Client: My target is a bacterial DUF3850 domain-containing protein, possibly just one domain: MMTHNLKTLPVYFNRVWELEKQFEIRKNDRGFQTGDKLRLEEWTEKDGYTQRFIECTVKYVLHGFEGLTDGYVALGIEINSCVS

My starting antibody Fv is: VH: DVQLQESGPSLVKPSQTLSLTCSVTGDSVYKGIWSWIRKFPGNRLEYMGYVYINDYTYYNPSLKSRISITRDTSKNQYYLDLNSVTTEDTATYYCANETRGYWGQGTLVTVSA VL: DIVLTQSPATLSVTPGNSVSLSCRASQSVYDNLHWYQQKSHESPRLLIKFATTRMSGIPSRFSGSGSGTDFTLSINSVETEDFGMYFCQQPSTDPRTFGGGTKLEIK

Predicted structure:
Amino acid sequence: MMTHNLKTLPVYFNRVWELEKQFEIRKNDRGFQTGDKLRLEEWTEKDGYTQRFIECTVKYVLHGFEGLTDGYVALGIEINSCVS
Amino acid sequence: DVQLQESGPSLVKPSQTLSLTCSVTGDSVYKGIWSWIRKFPGNRLEYMGYVYINDYTYYNPSLKSRISITRDTSKNQYYLDLNSVTTEDTATYYCANETRGYWGQGTLVTVSA
Amino acid sequence: DIVLTQSPATLSVTPGNSVSLSCRASQSVYDNLHWYQQKSHESPRLLIKFATTRMSGIPSRFSGSGSGTDFTLSINSVETEDFGMYFCQQPSTDPRTFGGGTKLEIK
Repeated sequence: MMTHNLKTLPVYFNRVWELEKQFEIRKNDRGFQTGDKLRLEEWTEKDGYTQRFIECTVKYVLHGFEGLTDGYVALGIEINSCVS
Repeated sequence: DVQLQESGPSLVKPSQTLSLTCSVTGDSVYKGIWSWIRKFPGNRLEYMGYVYINDYTYYNPSLKSRISITRDTSKNQYYLDLNSVTTEDTATYYCANETRGYWGQGTLVTVSA
Repeated sequence: DIVLTQSPATLSVTPGNSVSLSCRASQSVYDNLHWYQQKSHESPRLLIKFATTRMSGIPSRFSGSGSGTDFTLSINSVETEDFGMYFCQQPSTDPRTFGGGTKLEIK
């Protein structure tokens, strides 16, 4: 089980927080696996990290799907906790 | 169809605790953001607070330590307690998952001696 | 707290004409801005979420635009059932805040 820290723009961060967005699409540069932990860290180009984060578990990994850019995966996620 | 319904007293005396219940059908209060929002005379809306995943709660600092929001997933209900009320707490109280468009009917609570 | 300033406070319009309602945030909320309608003796009704996404069942004459700090709710060809209060809300930064509202009334 590994923890992956991921920069997340506020628009997507807030949709995950509201439980509206229950997935992440990321370059598979970390070897994401089911059971891994994600730490979504709110971040902007202008202000950097805001210090808000969401911790979630990867429940599903979609790779090799025709609708994804090569090298990218879609991660089904379940939120475990958050800190604002 | 998701339905929310507030219940509790319509009249509370100053210094007492205002206690309201929100009963939810059609969705579970286990996940999501379950809020209390009030509307003062004069159409001013105030977001009071919410309960979230793993019983995380957020309370508006304007209410300081007077507010408590809790839930009971077995009854699919969540609750508002507002301590030490004054006449300035007279308002229509709504339970809501407002960003998903779910609101109760609202209940007018008058704080009067 | 993020202050949402709605203008005008009251907007008088003849049915059939179009209107725009403004909501300005004291700091950027990106697209995290919702619009509600509230008629007398009713609970708020969510019209537009995330600045531009019209909720199911909301007539197409309602539309939202803007991002950052400046947002607009537009109502094309106002109908008699559209009169009432309109509020914006930012749902992203705690405490979540509402604007002071715009009253849409018949001219």

How does it sit?

Consultant: All structures and binding effects here are computed, not measured. Numbering runs sequentially along each chain; residues without a VH or VL label are the target's. VH covers helical Trp17 and Glu18 and the Ile79–Cys82 strand. VL meets Pro10 and Asn14 and forms salt bridges with Arg15, Glu18 and Glu20.

Client: The first trial is VH I33P with VL P91L. VH Ile33 packs against Trp17 and Glu18; VL Pro91 grazes Glu18.

Consultant: Predicted binding is improved, making this the reference, the design we build on and compare against. VH Pro33 keeps only Glu18, while the VL Leu91 backbone hydrogen-bonds to Asn14. Either replacement could be responsible.

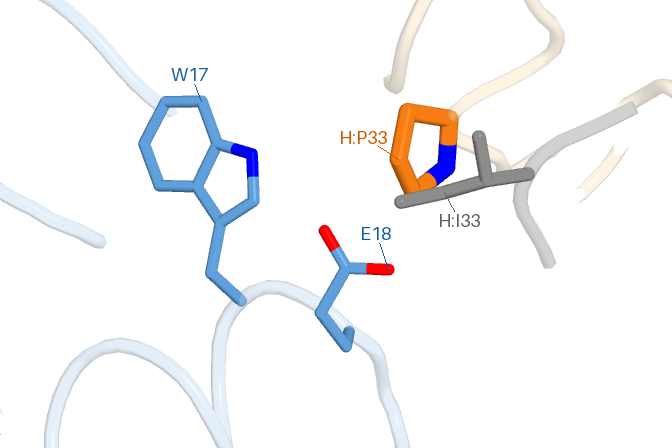
VH I33P beside Trp17 and Glu18, with old side chains gray, new ones orange and target residues blue. Each close-up shows one of several predicted models, with close polar atoms joined by dashes; the text follows the consensus of the predictions, so the two can differ.

Client: What about VL S92H, in CDR-L3? The serine now just brushes Asn14 and Arg52.

Consultant: It is predicted to be neutral. Histidine rests against Pro10 and makes a backbone hydrogen bond to Arg52, apparently adding little.

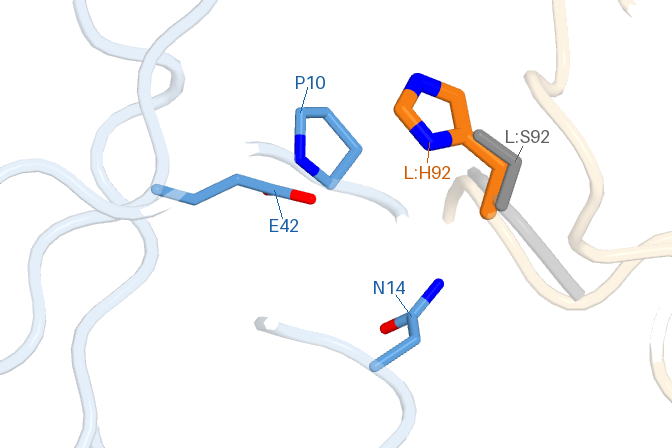
VL S92H with Pro10, Asn14 and Glu42.

Client: And VL S92Q, at that same lightly touching serine?

Consultant: That is expected to help and becomes the reference. Glutamine hydrogen-bonds to Asn14 and Glu42, probably because its long, flexible amide side chain can bridge helix and strand. VL Tyr30 also gains Thr44 and Asp47.

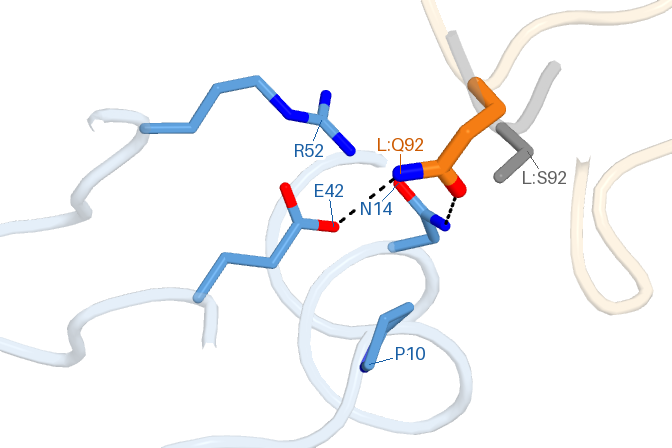
VL S92Q with Pro10, Asn14, Glu42 and Arg52.

Client: VH Y52D/N54Y, in CDR-H2? VH Tyr52 packs against Trp17 and hydrogen-bonds to its backbone; VH Asn54 skims Ser81.

Consultant: The model finds this far less likely to bind, and cannot place it reliably. Aspartate may be too short to cover Trp17, though either replacement could be at fault.

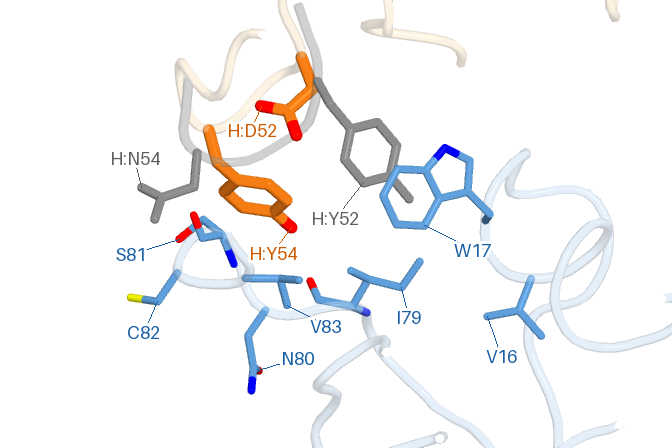
VH Y52D/N54Y laid onto the earlier pose, near Val16, Trp17 and Ile79–Val83.

Client: VH N54Q with VL N32T? VH Asn54 skims Ser81; VL Asn32 packs against and hydrogen-bonds to Asn14.

Consultant: Predicted binding is unchanged. VL Thr32 preserves both interactions and VH Gln54 only grazes Asn80 and Ser81, so these polar replacements seem interchangeable with the originals.

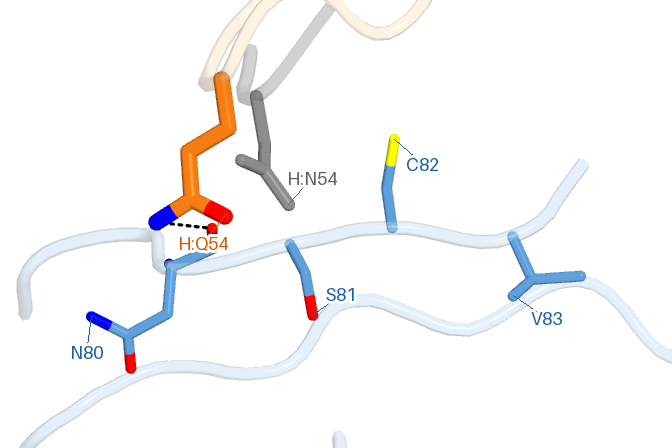
VH N54Q beside Asn80–Val83.

Client: VH E98T, in CDR-H3? The glutamate has no lasting target contact.

Consultant: It scores level with the reference. Threonine makes none either, and contacts gained and lost elsewhere appear to cancel.

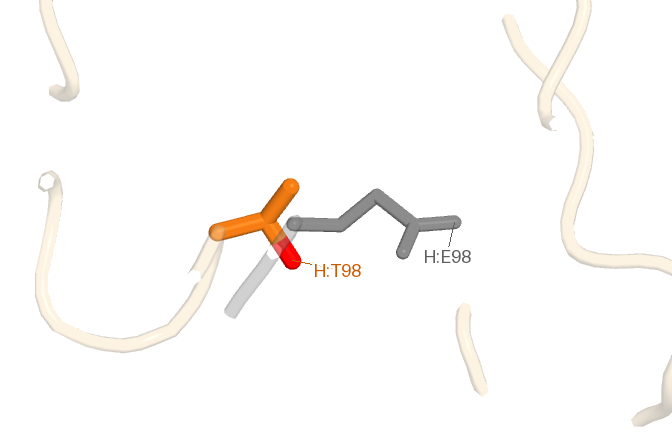
VH E98T, with no target residue close enough to draw.

Client: VL D31F, in CDR-L1? The aspartate forms a salt bridge with Arg15.

Consultant: That is predicted to be strongly deleterious, with no dependable pose. Phenylalanine presumably leaves Arg15 without its countercharge while adding bulk.

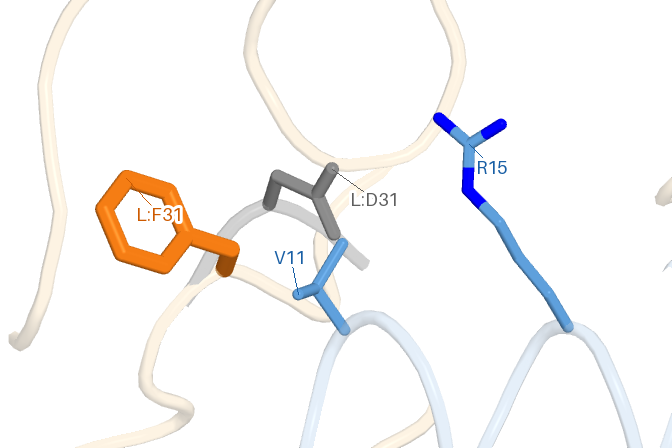
VL D31F with Val11 and Arg15.

Client: VH Y56S with VL Y30F? VH Tyr56 barely reaches Ser84; VL Tyr30 lies against Pro10 and Thr44 and hydrogen-bonds to Asp47.

Consultant: The pair is predicted to be neutral. VH Ser56 sits clear of the target. VL Phe30 retains the packing without the Asp47 bond, suggesting the hydroxyl is dispensable.

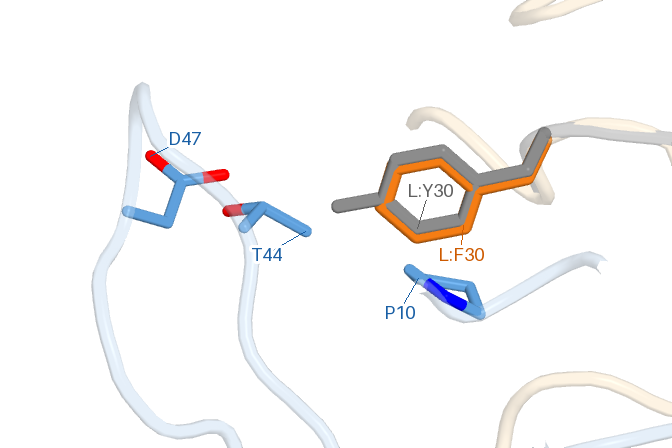
VL Y30F with Pro10, Thr44 and Asp47.

Client: VH Y52R with VL N32I? The originals pack against and hydrogen-bond to Trp17 and Asn14, respectively.

Consultant: This scores below the reference. VH Arg52 keeps the Trp17 interactions and reaches Cys82. VL Ile32 touches Asn14 without hydrogen bonding, and VL Tyr30 loses Thr44 and Asp47. Bulk at VL 32 might disturb that loop, but neither replacement is isolated.

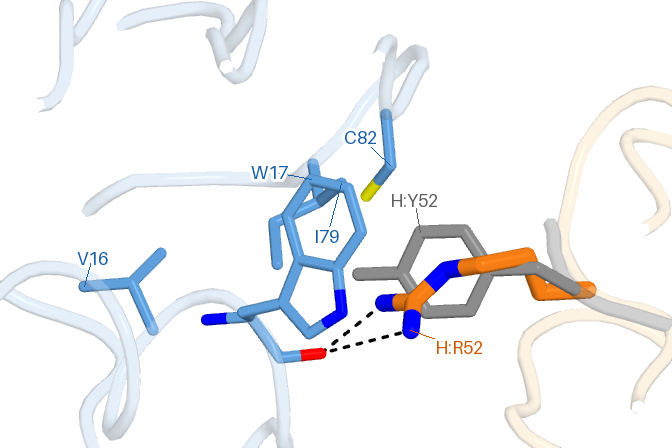
VH Y52R with Val16, Trp17, Ile79 and Cys82.

Client: VL F50H/R96T? VL Phe50 leans on Arg15 and Glu18; VL Arg96 pairs with Glu18's charge.

Consultant: Expect no real change in predicted binding. VL Thr96 loses contact, but VL His50 hydrogen-bonds to Arg15 and Glu18, and VL Lys49 forms a salt bridge with Glu18. These new partners plausibly compensate.

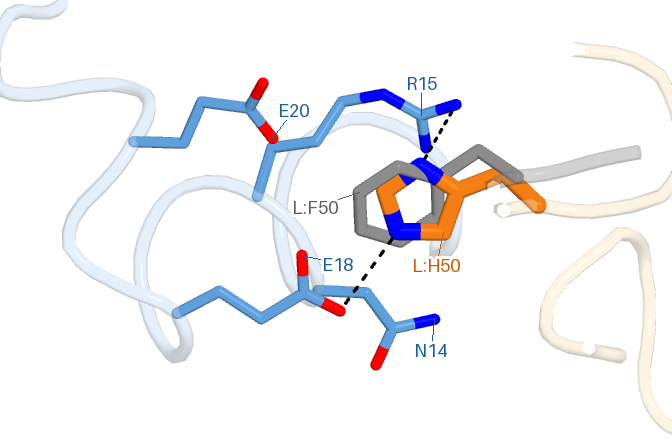
VL F50H with Asn14, Arg15, Glu18 and Glu20.

Client: VH Y56L with VL Q92F? VH Tyr56 grazes Ser84; VL Gln92 hydrogen-bonds to Asn14 and Glu42.

Consultant: This is expected to hurt badly. VH Leu56 packs against Cys82, while VL Phe92 offers only a backbone bond to Arg52. A hydrophobic ring probably suits this polar spot poorly, though the leucine may contribute.

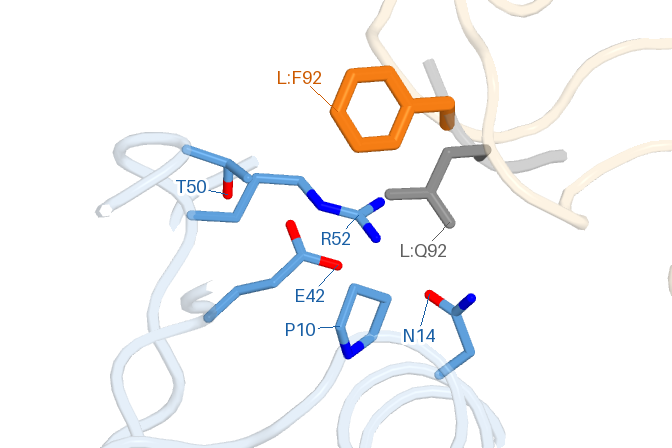
VL Q92F with Pro10, Asn14, Glu42, Thr50 and Arg52.

Client: VL Y30L alone? The tyrosine contacts Pro10, Thr44 and Asp47.

Consultant: Predicted binding is sharply reduced. Leucine packs against Pro10 and Val11 but misses Thr44, and VL Gln92 loses its Glu42 bond. Since phenylalanine is tolerated, a flat ring spanning Pro10 and Thr44 seems important.

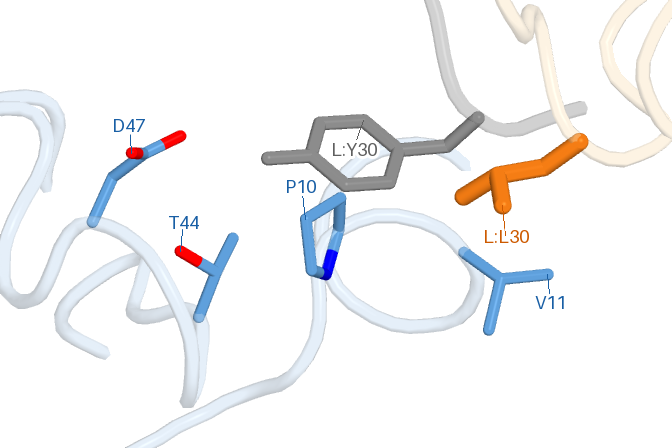
VL Y30L with Pro10, Val11, Thr44 and Asp47.

Client: VH Y50I with VL Y30M? VH Tyr50 rests on Trp17; VL Tyr30 has those same partners.

Consultant: It scores far below the reference, and its placement is uncertain. Losing the VL ring fits the leucine result, but losing the ring against Trp17 could matter too.

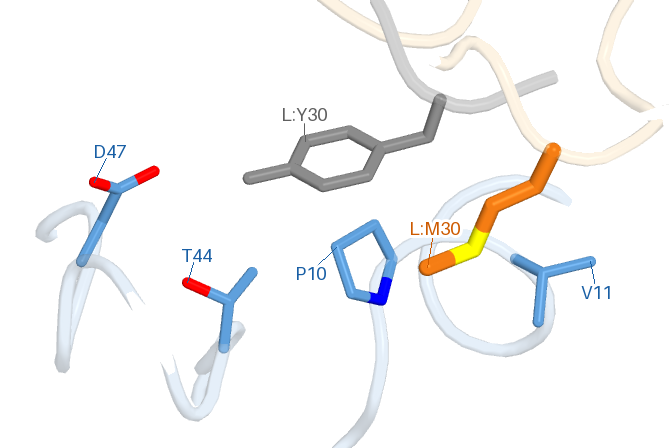
VL Y30M with Pro10, Val11, Thr44 and Asp47.

Client: VH Y56H with VL N32A? VH Tyr56 grazes Ser84; VL Asn32 packs against and hydrogen-bonds to Asn14.

Consultant: The pair is predicted to be beneficial and becomes the reference. VH His56 packs against Cys82 and hydrogen-bonds to Ser84, perhaps helped by its compact, polar ring. VL Ala32 hardly touches Asn14, so that hydrogen bond looks expendable. Credit cannot be divided between them.

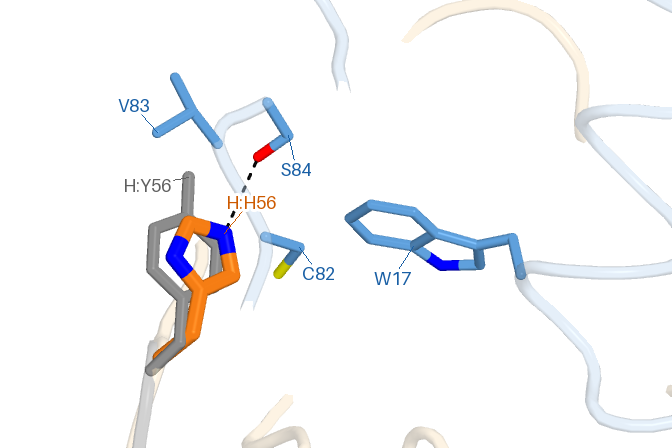
VH Y56H with Trp17, Cys82, Val83 and Ser84.

Client: VH Y52E? The tyrosine now packs against Trp17 and Cys82, still bonding to the Trp17 backbone.

Consultant: It is much less likely to bind, by the model. Glutamate retains only Cys82; VH Tyr50 loses Trp17 and VH His56 its Ser84 bond. A carboxylate cannot donate a hydrogen bond as tyrosine and arginine can, and probably covers tryptophan poorly.

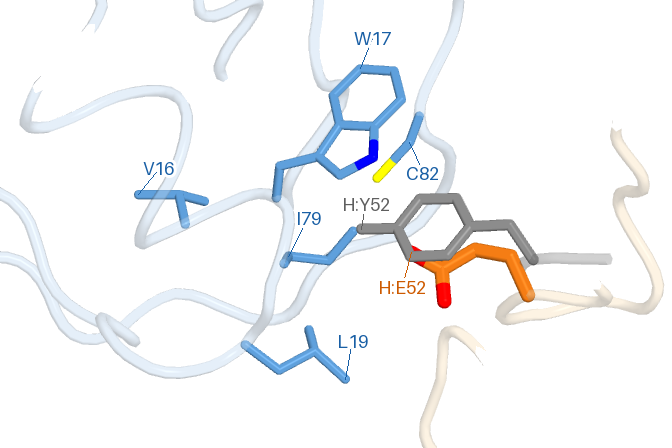
VH Y52E with Val16, Trp17, Leu19, Ile79 and Cys82.

Client: VH Y58H with VL V29I? Neither original steadily touches the target.

Consultant: Predicted binding stays about the same. Neither new residue engages it, which likely explains why.

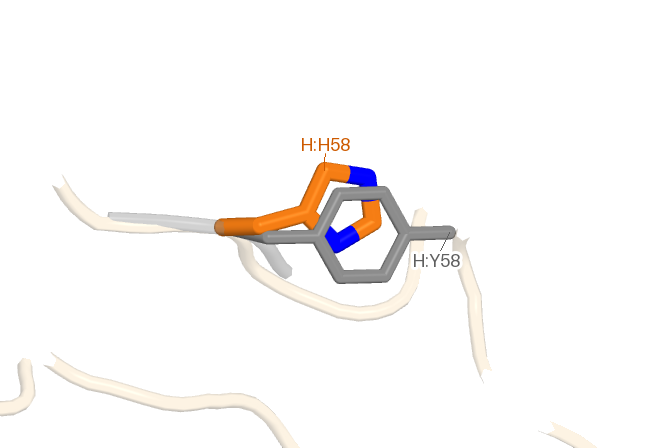
VH Y58H, with no target residue within drawing range.

Client: And VL V29I alone, at that noncontacting valine?

Consultant: It is predicted to be neutral. Isoleucine also stays off the target, so its extra carbon seems immaterial.

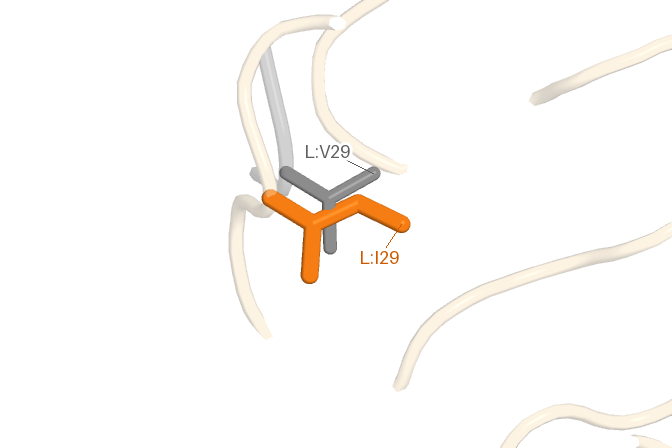
VL V29I, with no target residue near enough to show.

Client: Which design comes out best?

Consultant: The one carrying VH I33P/Y56H and VL N32A/P91L/S92Q. It scores far above the start, with a confidently predicted interface: VH: DVQLQESGPSLVKPSQTLSLTCSVTGDSVYKGPWSWIRKFPGNRLEYMGYVYINDHTYYNPSLKSRISITRDTSKNQYYLDLNSVTTEDTATYYCANETRGYWGQGTLVTVSA VL: DIVLTQSPATLSVTPGNSVSLSCRASQSVYDALHWYQQKSHESPRLLIKFATTRMSGIPSRFSGSGSGTDFTLSINSVETEDFGMYFCQQLQTDPRTFGGGTKLEIK

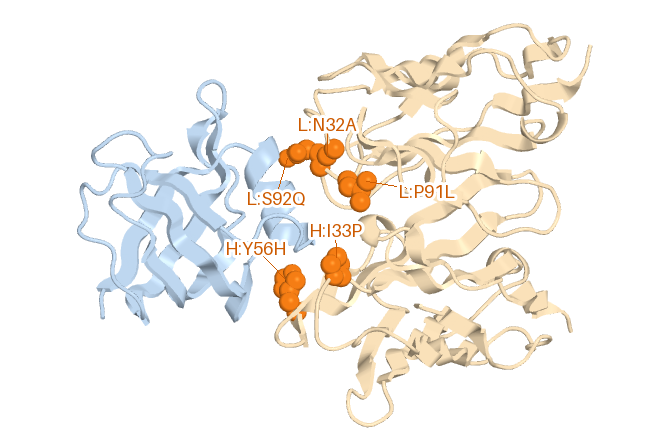
The final complex, target pale blue and binder pale orange, with changed side chains as orange spheres.

Client: So what does this target want?

Consultant: The predictions favor aromatic rings at both ends of the site: tyrosine at VH 52 against Trp17 and Cys82, and tyrosine or phenylalanine at VL 30 across Pro10 and Thr44. Between them, they favor aspartate at VL 31 for Arg15 and glutamine at VL 92 for Asn14 and Glu42.

Acidic Glu18 and Glu20 meet basic partners, VL Arg96, VL Lys49 and VH Arg100, though Glu18's partner appears exchangeable. VH Pro33 with VL Leu91, and VH His56 with VL Ala32, are supported only as pairs.

The predictions argue against acids at VH 52, aliphatic side chains at VL 30, and phenylalanine at VL 31 or, less certainly, VL 92.